# Designing a minibinder for an Actinomycetota VOC domain-containing protein

The target is a VOC domain-containing protein from Actinomycetota.

Target sequence: MPGVHHCAIVTSDVERSTRFWCDGLGFVELFDHTFTGDWPTLFSADTDQLRSIFLGDPDTPDTGIVELVVLDGVTGTSPTPARPEFGFFLLSLERDVDATLARLAGLGFDKDVRRITMPAPGGKTVAMGVITAPDNVRVELIGPPQ

Starting minibinder: GKKFSELTILEFIRLMSRFIAVAIRAAREARENGKEVEDPSDILEDAIEESGDDVERAAEILAEVLSERYGLDLEELKRDFEEAIERFR

Computed backbone of the complex, before any changes:
């Protein structure tokens, strides 16, 4: 059964977003392409031009893809809710949580950072962290048992 | 042969993602061999433009250019791009 191929984020700032996803989280830009289509009908967009920048892992290029979307005419960004609400919640990644949060902080990304420790079998623990990515996307990081 | 203009939007995305993945892995190998290498994205863009809408021609150009510029085995690269064409659907 085919799974989710990609998650798409309409971005207001390609350079800032690629610093977060690529420099911070280790995604690799796969390709950057502008698709001409009936996006006014499909998305209520103001343009028939949709620029896609696909970010992923060259070792598994068919999955785990983040698509940055540039669409002219987009003017608003919804804030991440302060408390859980119905609807989309987060993107979750497996990473070394503390190292990744430190790397992101060194790149200037520290919005809404929170971190906890979860118990795991065998007297081990698992770190969990969250951070708000550009365009108010909540990102969750989950570490290996330690 | 197979043409880029005849692909569905998802087929195009999958094929392009696989082509660039081969080129990125080739660049990593070349750097491990101590070579200074051109950005694989630029090589891909040029090969697609030169291919004239022909998927197999693009793969041929990519294999030849990467072999020459990165100092890598041509037949291995040909196999990698053939696999990308075989599996993108």
């Amino acid at each position: 059964m085919p799974g989710v191929h990609h998650c798409a984020i309409v971005t207001s700032d390609v350079e800032r977003s690629t610093r977060f996803w690529c420099d911070g989280l280790g995604f690799v830009e796969l390709f950057d392409h502008t698709f001409t289509g009936d996006w006014p009908t499909l998305f209520s967009a103001d343009t028939d031009q949709l620029r896609s920048i696909f970010l992923g892992d060259p070792d598994t290029p068919d999955t785990g893809i983040v698509e940055l979307v540039v669409l002219d005419g987009v003017t608003g960004t919804s804030p991440t809710p302060a408390r859980p609400e119905f609807g989309f919640f987060l993107l979750s990644l497996e990473r070394d949580v503390d190292a990744t949060l430190a790397r992101l902080a060194g790149l200037g990304f520290d919005k809404d950072v929170r971190r906890i420790t979860m118990p795991a079998p065998g007297g081990k623990t698992v770190a969990m962290g969250v951070i708000t990515a550009p365009d108010n996307v909540r990102v969750e990081l989950i570490g290996p048992p330690q | 042969g197979k043409k880029f203009s005849e692909l569905t939007i998802l087929e195009f995305i999958r094929l392009m993602s696989r082509f660039i993945a081969v080129a990125i892995r080739a660049a990593r190998e070349a750097r491990e061999n101590g070579k200074e290498v051109e950005d694989p994205s630029d090589i891909l863009e040029d090969a697609i433009e030169e291919s004239g809408d022909d998927v197999e021609r693009a793969a041929e150009i990519l294999a030849e250019v990467l072999s020459e510029r990165y100092g890598l085995d041509l037949e291995e690269l040909k196999r990698d791009f053939e696999e990308a064409i075989e599996r993108f659907r």

All structures here are predictions, and every verdict on binding is computed from them rather than measured.

## Round 1: Positions 18 and 28

Two mutations in the binder's first helix, R to I at position 18 and R to K at position 28, weaken the modelled interaction. The arginines form salt bridges with D62 and D59 in a target loop. I18 only grazes that loop, K28 finds no lasting partner, and binder R25 loses its hydrogen bond to the backbone of target P58. A looser hold on the loop probably explains the decline, and the starting design remains the running best.

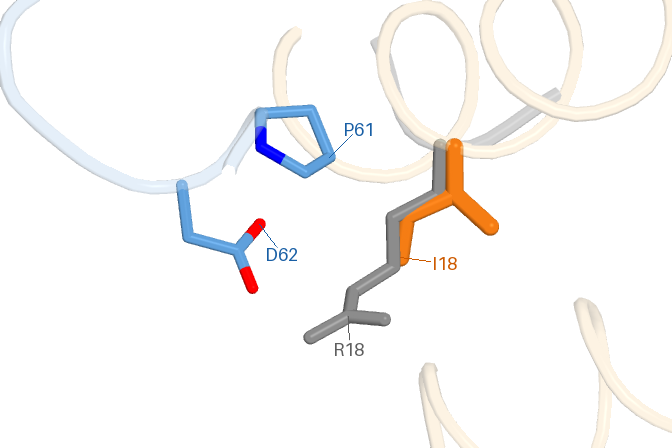
R to I at position 18 near target P61 and D62, with the old side chain gray, the new one orange and target residues blue. Only one of the repeated predictions is pictured each time, with dashes for its possible hydrogen bonds; the description keeps to bonds found in a majority of the models.

## Round 2: Position 13

With I to L at position 13, the design is far less likely to bind, by the model. I13 rests against target F31, F35 and F54, an aromatic patch on the strands, whereas the leucine variant cannot be placed reliably. The two side chains are equally large and nonpolar but branch differently, suggesting that shape matters here. Isoleucine stays.

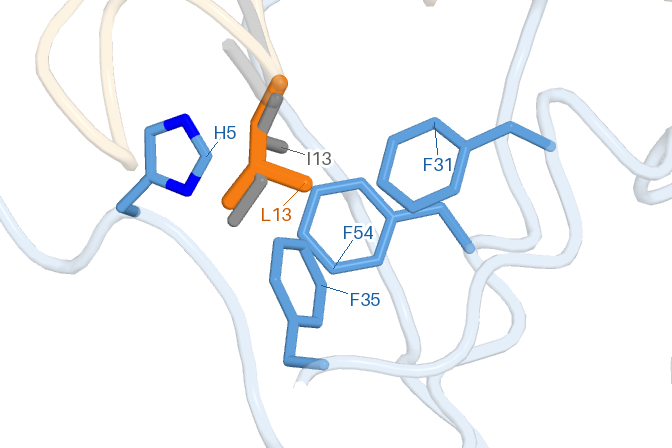
I to L at position 13, with target H5, F31, F35 and F54.

## Round 3: Positions 16 and 21

M to D at position 16 and A to E at position 21 make the modelled interaction much weaker. In the running best, M16 lies against target F31, and A21 against target P58 and P61. The variant has no dependable bound arrangement. Either carboxylate could be costly against these nonpolar rings, especially near an already acidic loop, and neither is kept.

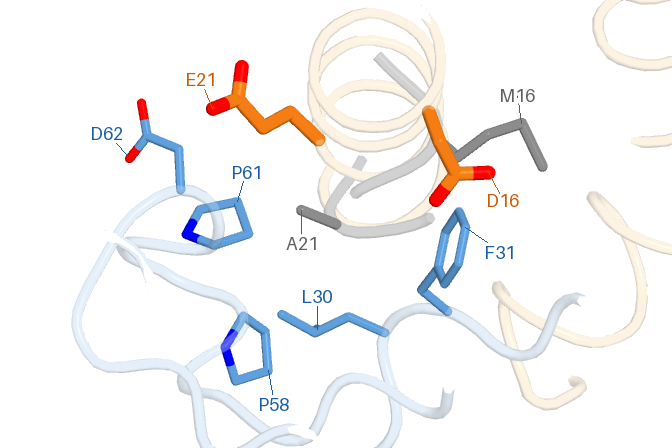
M to D at position 16 and A to E at position 21, with target L30, F31, P58, P61 and D62.

## Round 4: Position 14

The modelled interaction gets stronger with R to K at position 14. The arginine brushes target H5 and D62, while the lysine keeps the positive charge and brushes only H5. These faint contacts do not explain the gain. The K14 design becomes the running best.

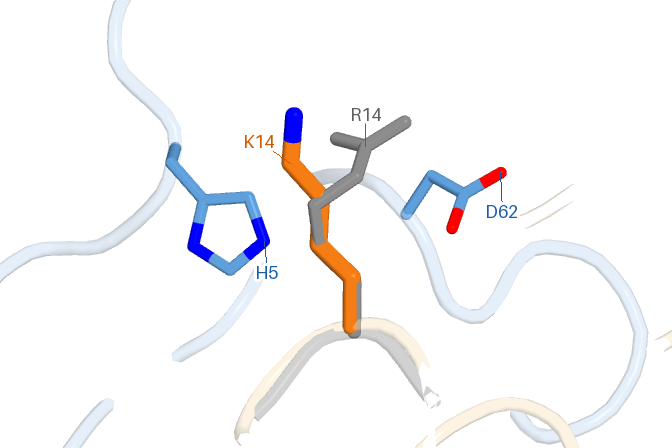
R to K at position 14 beside target H5 and D62.

## Round 5: Positions 9 and 12

Combining I to L at position 9 with F to T at position 12 leaves the design much less likely to bind, by the model. L9 still meets target F35, but T12 hardly reaches it and gives up the phenylalanine's contact with target H33. Binder I13 also loses F35, although K14 settles against target H5. Thinner coverage of the aromatic patch is a plausible cause, with neither mutation singled out. Both are dropped.

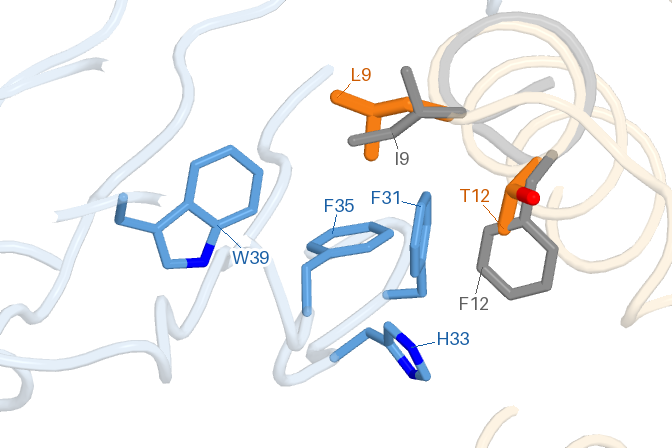
I to L at position 9 and F to T at position 12, with target F31, H33, F35 and W39.

## Round 6: Position 17

S to I at position 17 strengthens the modelled interaction. Serine only skims target L30, F31 and P61, while isoleucine fits against L30, F54 and P61, apparently filling a nonpolar space between strands and loop. Its neighbours adjust: binder F12 gains target F31 as I13 loses it, and binder K14 and R18 rest against target H5 and P61, respectively. I17 joins the running best.

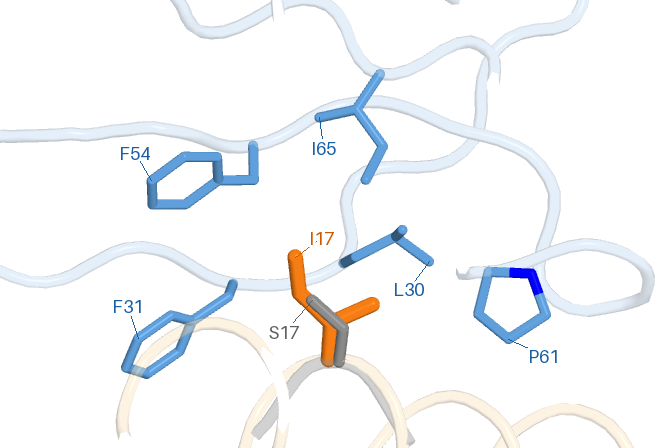
S to I at position 17 among target L30, F31, F54, P61 and I65.

## Round 7: Positions 10 and 28

L to N at position 10 together with R to Q at position 28 leaves the modelled interaction about the same. N10 gives up the leucine's contact with target H5, and Q28 trades the salt bridge to target D59 for a glancing touch on P58. Binder R25 now leans on P58, which may compensate. Neither lost contact looks essential, but the running best is unchanged.

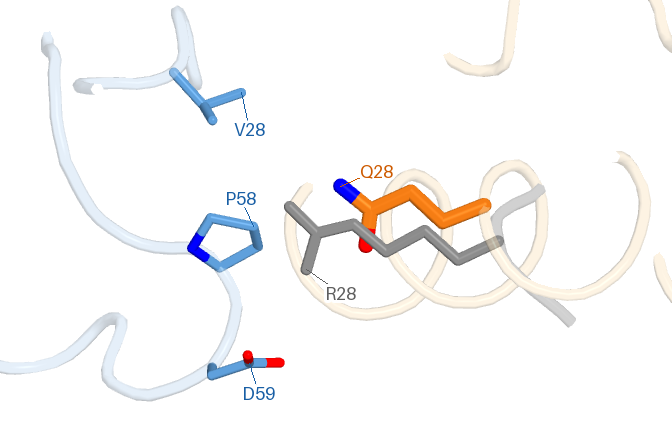
R to Q at position 28, with target V28, P58 and D59.

## Round 8: Positions 13 and 21

By the model, binding becomes far less likely after I to A at position 13 and A to P at position 21. The original residues contact target F35 and F54, and target P58, respectively; the variant gives no trustworthy complex. Alanine could leave a cavity over the aromatic rings, and proline, lacking a backbone NH, could distort the first helix. Both mutations are discarded.

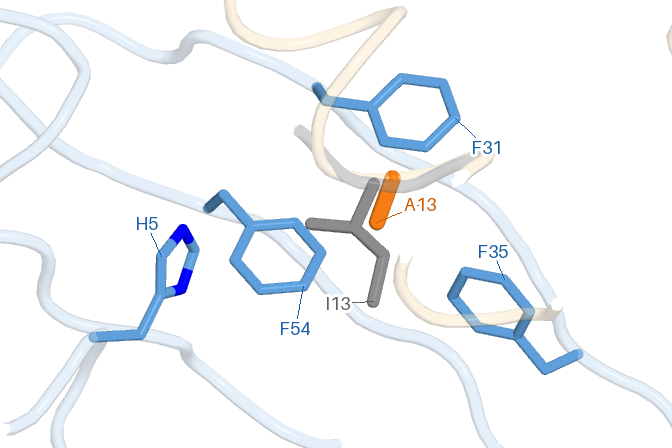
I to A at position 13, with target H5, F31, F35 and F54.

## Round 9: Positions 25 and 44

The modelled interaction hardly changes with R to Q at position 25 and L to A at position 44. Q25 replaces the hydrogen bond to the backbone of target P58 with one to D59, and lies against P58. In the second helix, A44 loses the leucine's contact with target F31. Binder R28 releases D59 while binder R87 pairs with target D62, so the loop seems to accept alternative polar partners. The running best stands.

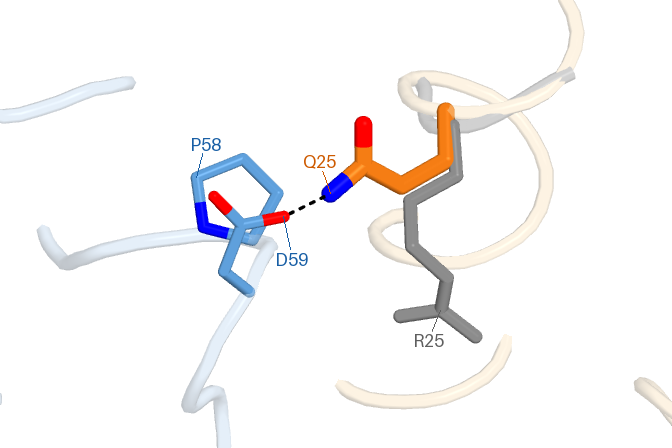
R to Q at position 25 beside target P58 and D59.

## Round 10: Positions 9 and 17

I to T at position 9 and I to R at position 17 sharply weaken the modelled interaction. I9 covers target F35 and I17 meets target L30, F54 and P61, but with both replaced the binder has no reliable position. Forcing a long, charged side chain into the nonpolar space at 17 is a likely problem, although threonine may contribute. Neither is carried forward.

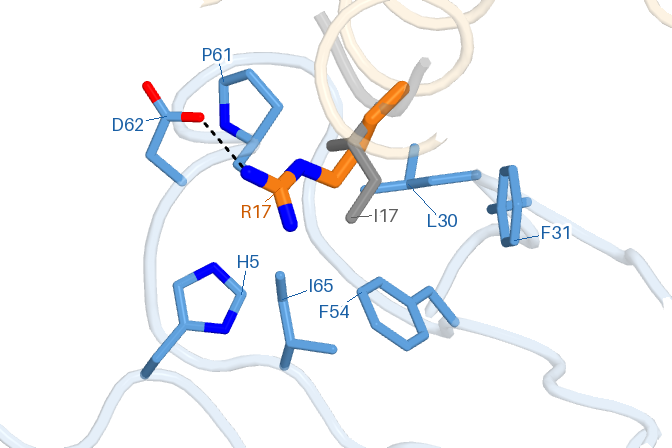
I to R at position 17, with nearby target residues including L30, F54, P61 and I65.

## Round 11: Positions 9 and 80

With I to R at position 9 and D to Q at position 80, the design is more likely to bind, by the model. R9 keeps the contact with target F35 and extends to W39 in a target helix; arginine's long chain and flat, charged tip suit aromatic faces. Position 80, in the fourth helix, has no persistent target contact before or after.

Elsewhere, binder R25 rests against target P58 and D59, and binder R87 forms a salt bridge with D62, while binder R18 and L44 lose their nonpolar contacts. The reach to W39 is an appealing explanation, but it is not tested alone. Both mutations enter the running best.

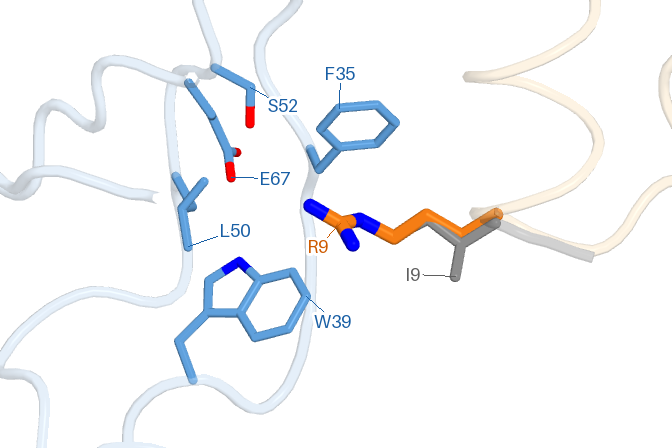
I to R at position 9, with target F35, W39, L50, S52 and E67.

## Round 12: Positions 12 and 21

A large drop in modelled interaction strength follows F to Y at position 12 and A to D at position 21. Y12 retains target F31, H33 and F35 and adds a hydrogen bond to H33, and binder R9 gains one to target S52. However, D21 keeps only P61 of the alanine's proline partners, and binder I17 shifts from target L30 and F54 toward D62. The new hydrogen bonds apparently cannot make up for the disturbed nonpolar centre. The pair is rejected.

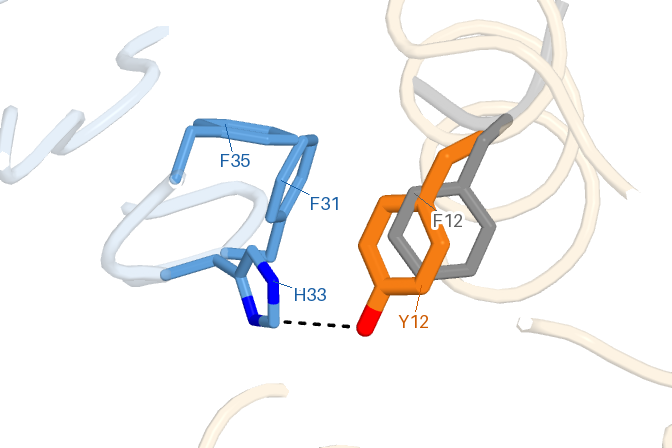
F to Y at position 12 against target F31, H33 and F35.

## Round 13: Position 28

R to F at position 28 makes the modelled interaction weaker. The salt bridge with target D59 disappears, and the ring finds no stable contact in return. Since rounds 7 and 9 lose that bridge without a net cost, the trouble may also lie in putting a bulky nonpolar group at this polar edge. R28 is retained.

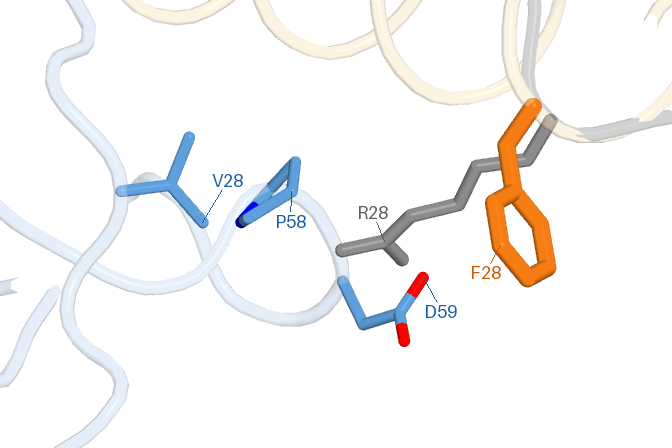
R to F at position 28, with target V28, P58 and D59.

## Round 14: Position 12

After F to L at position 12, the design is about as likely to bind as the running best, by the model. Phenylalanine spans target F31, H33 and F35, whereas leucine just grazes F35. The ring therefore seems dispensable here, and its loss may not be the whole story in round 5. The running best keeps F12.

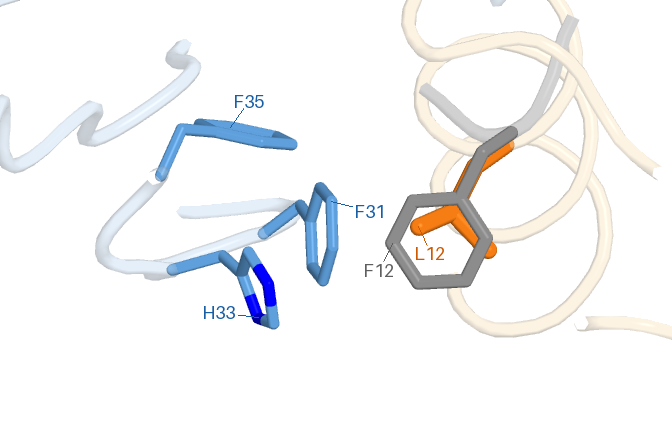
F to L at position 12, with target F31, H33 and F35.

## Round 15: Positions 13 and 25

The modelled interaction weakens with I to L at position 13 and R to I at position 25. This time L13 holds the isoleucine's contacts with target F35 and F54. I25 still touches target P58 but loses the backbone hydrogen bond and the contact with D59. That polar loss could matter, though round 2 makes leucine a suspect too. Neither mutation is adopted.

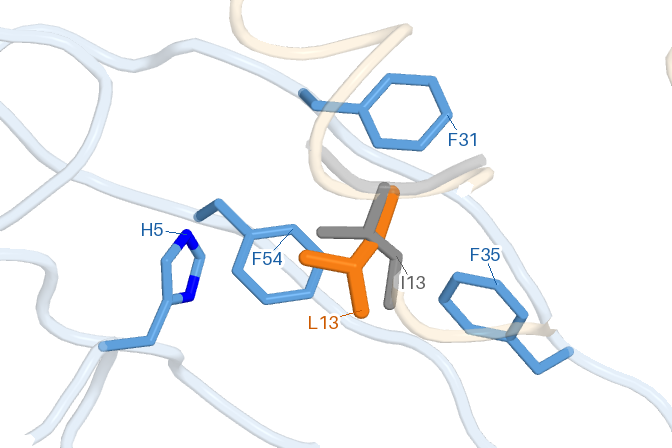
I to L at position 13, with target H5, F31, F35 and F54.

## Round 16: Positions 12 and 17

F to M at position 12 plus I to Y at position 17 makes binding far less likely, by the model. No credible complex emerges to replace the one in which F12 covers target F31, H33 and F35 and I17 sits between strands and loop. Given that position 12 tolerates leucine, crowding by Y17 is the likelier cause, though this is not isolated. Both are set aside.

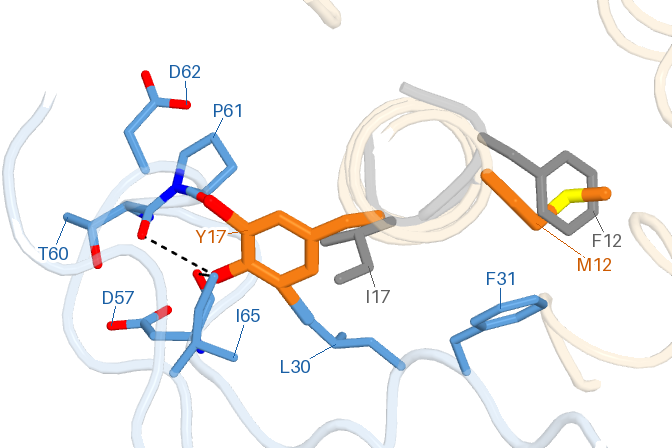
F to M at position 12 and I to Y at position 17, with target residues including L30, F31, P61 and I65.

## Round 17: Positions 20 and 41

I to S at position 20 and S to K at position 41 yield a stronger modelled interaction. S20 stays against target L30, as the isoleucine does, and adds a hydrogen bond to its backbone. In the second helix, K41 forms a salt bridge with target E29, where serine has no regular partner. Binder I24 also gains target V28. Either new polar link could help anchor this stretch of strand, and both mutations pass into the running best.

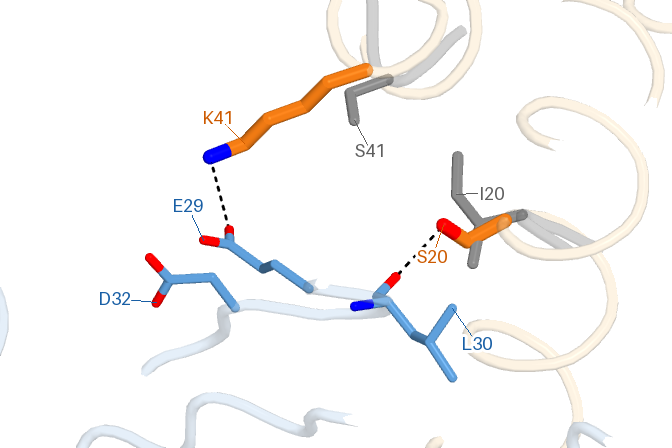
I to S at position 20 and S to K at position 41, with target E29, L30 and D32.

## Round 18: Position 35

K to I at position 35 has essentially no effect on the modelled interaction. This residue sits in a binder loop, and neither side chain makes sustained contact with the target, which fits the neutral result. K35 stays.

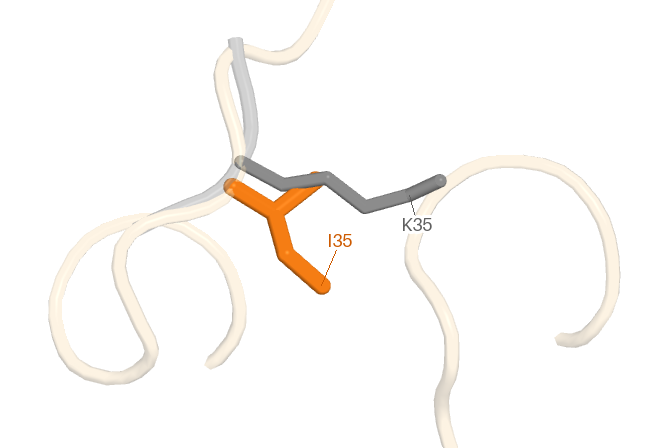
K to I at position 35, with no target residue close enough to be drawn.

## Round 19: Position 21

With A to I at position 21, the modelled interaction gets much weaker. I21 still meets target P58 and P61, but binder I17 loses P61, R25 no longer rests against P58, and K14 leaves target H5. New salt bridges from binder R9 to target E67 and binder K41 to target D32 do not rescue it. The larger side chain probably wedges the helix away from the loop, so A21 is kept.

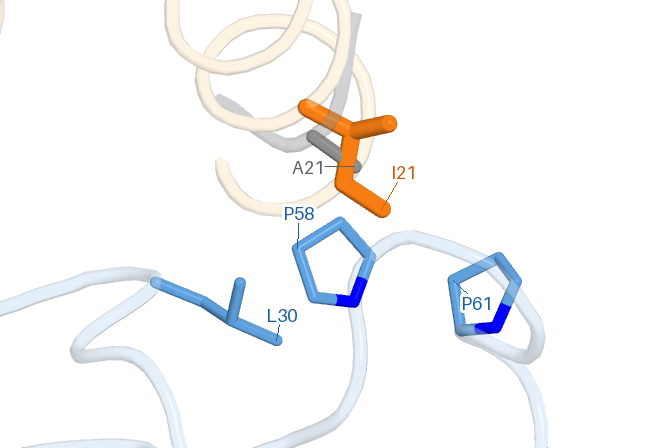
A to I at position 21, with target L30, P58 and P61.

## The resulting design

The best design overall comes from round 17 and carries R9, K14, I17, S20, K41 and Q80. Its interface is predicted with confidence, and by the model it is far more likely to bind than the starting design.

Final sequence: GKKFSELTRLEFIKLMIRFSAVAIRAAREARENGKEVEDPKDILEDAIEESGDDVERAAEILAEVLSERYGLDLEELKRQFEEAIERFR

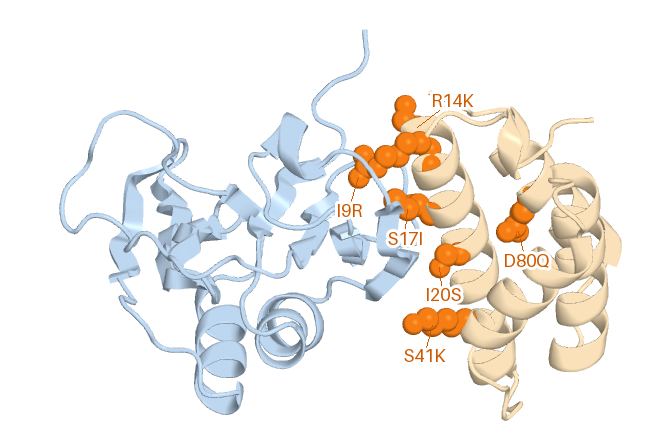
The final complex, with the target pale blue, the binder pale orange and side chains that differ from the start as orange spheres.

## What this target wants from a binder

The predictions favor a helix with a closely fitted nonpolar centre. They prefer isoleucine at binder position 13, against target F35 and F54, and at 17, against target L30, F54, P61 and I65. Position 21 appears to need a small residue such as alanine beside target P58 and P61, since every design replacing it fares far worse. Position 12 accepts phenylalanine or leucine, and methionine at 16 covers target F31.

Around that centre, the favored design places arginine at 9 against target F35 and W39, lysine at 14 beside H5, serine at 20 by the L30 backbone, and lysine at 41 opposite E29. Binder R18, R25, R28 and R87 engage the target loop bearing D59 and D62, where glutamine at 25 or 28 also appears tolerable.

The predictions argue against reshaping position 13, enlarging 21 or putting phenylalanine at 28. Less directly, from paired mutations, they discourage acids at 16 and 21, proline in the first helix, bulky or charged residues at 17, and isoleucine at 18 or 25. Extra hydrogen bonds and salt bridges are expected to help only while the central fit is preserved.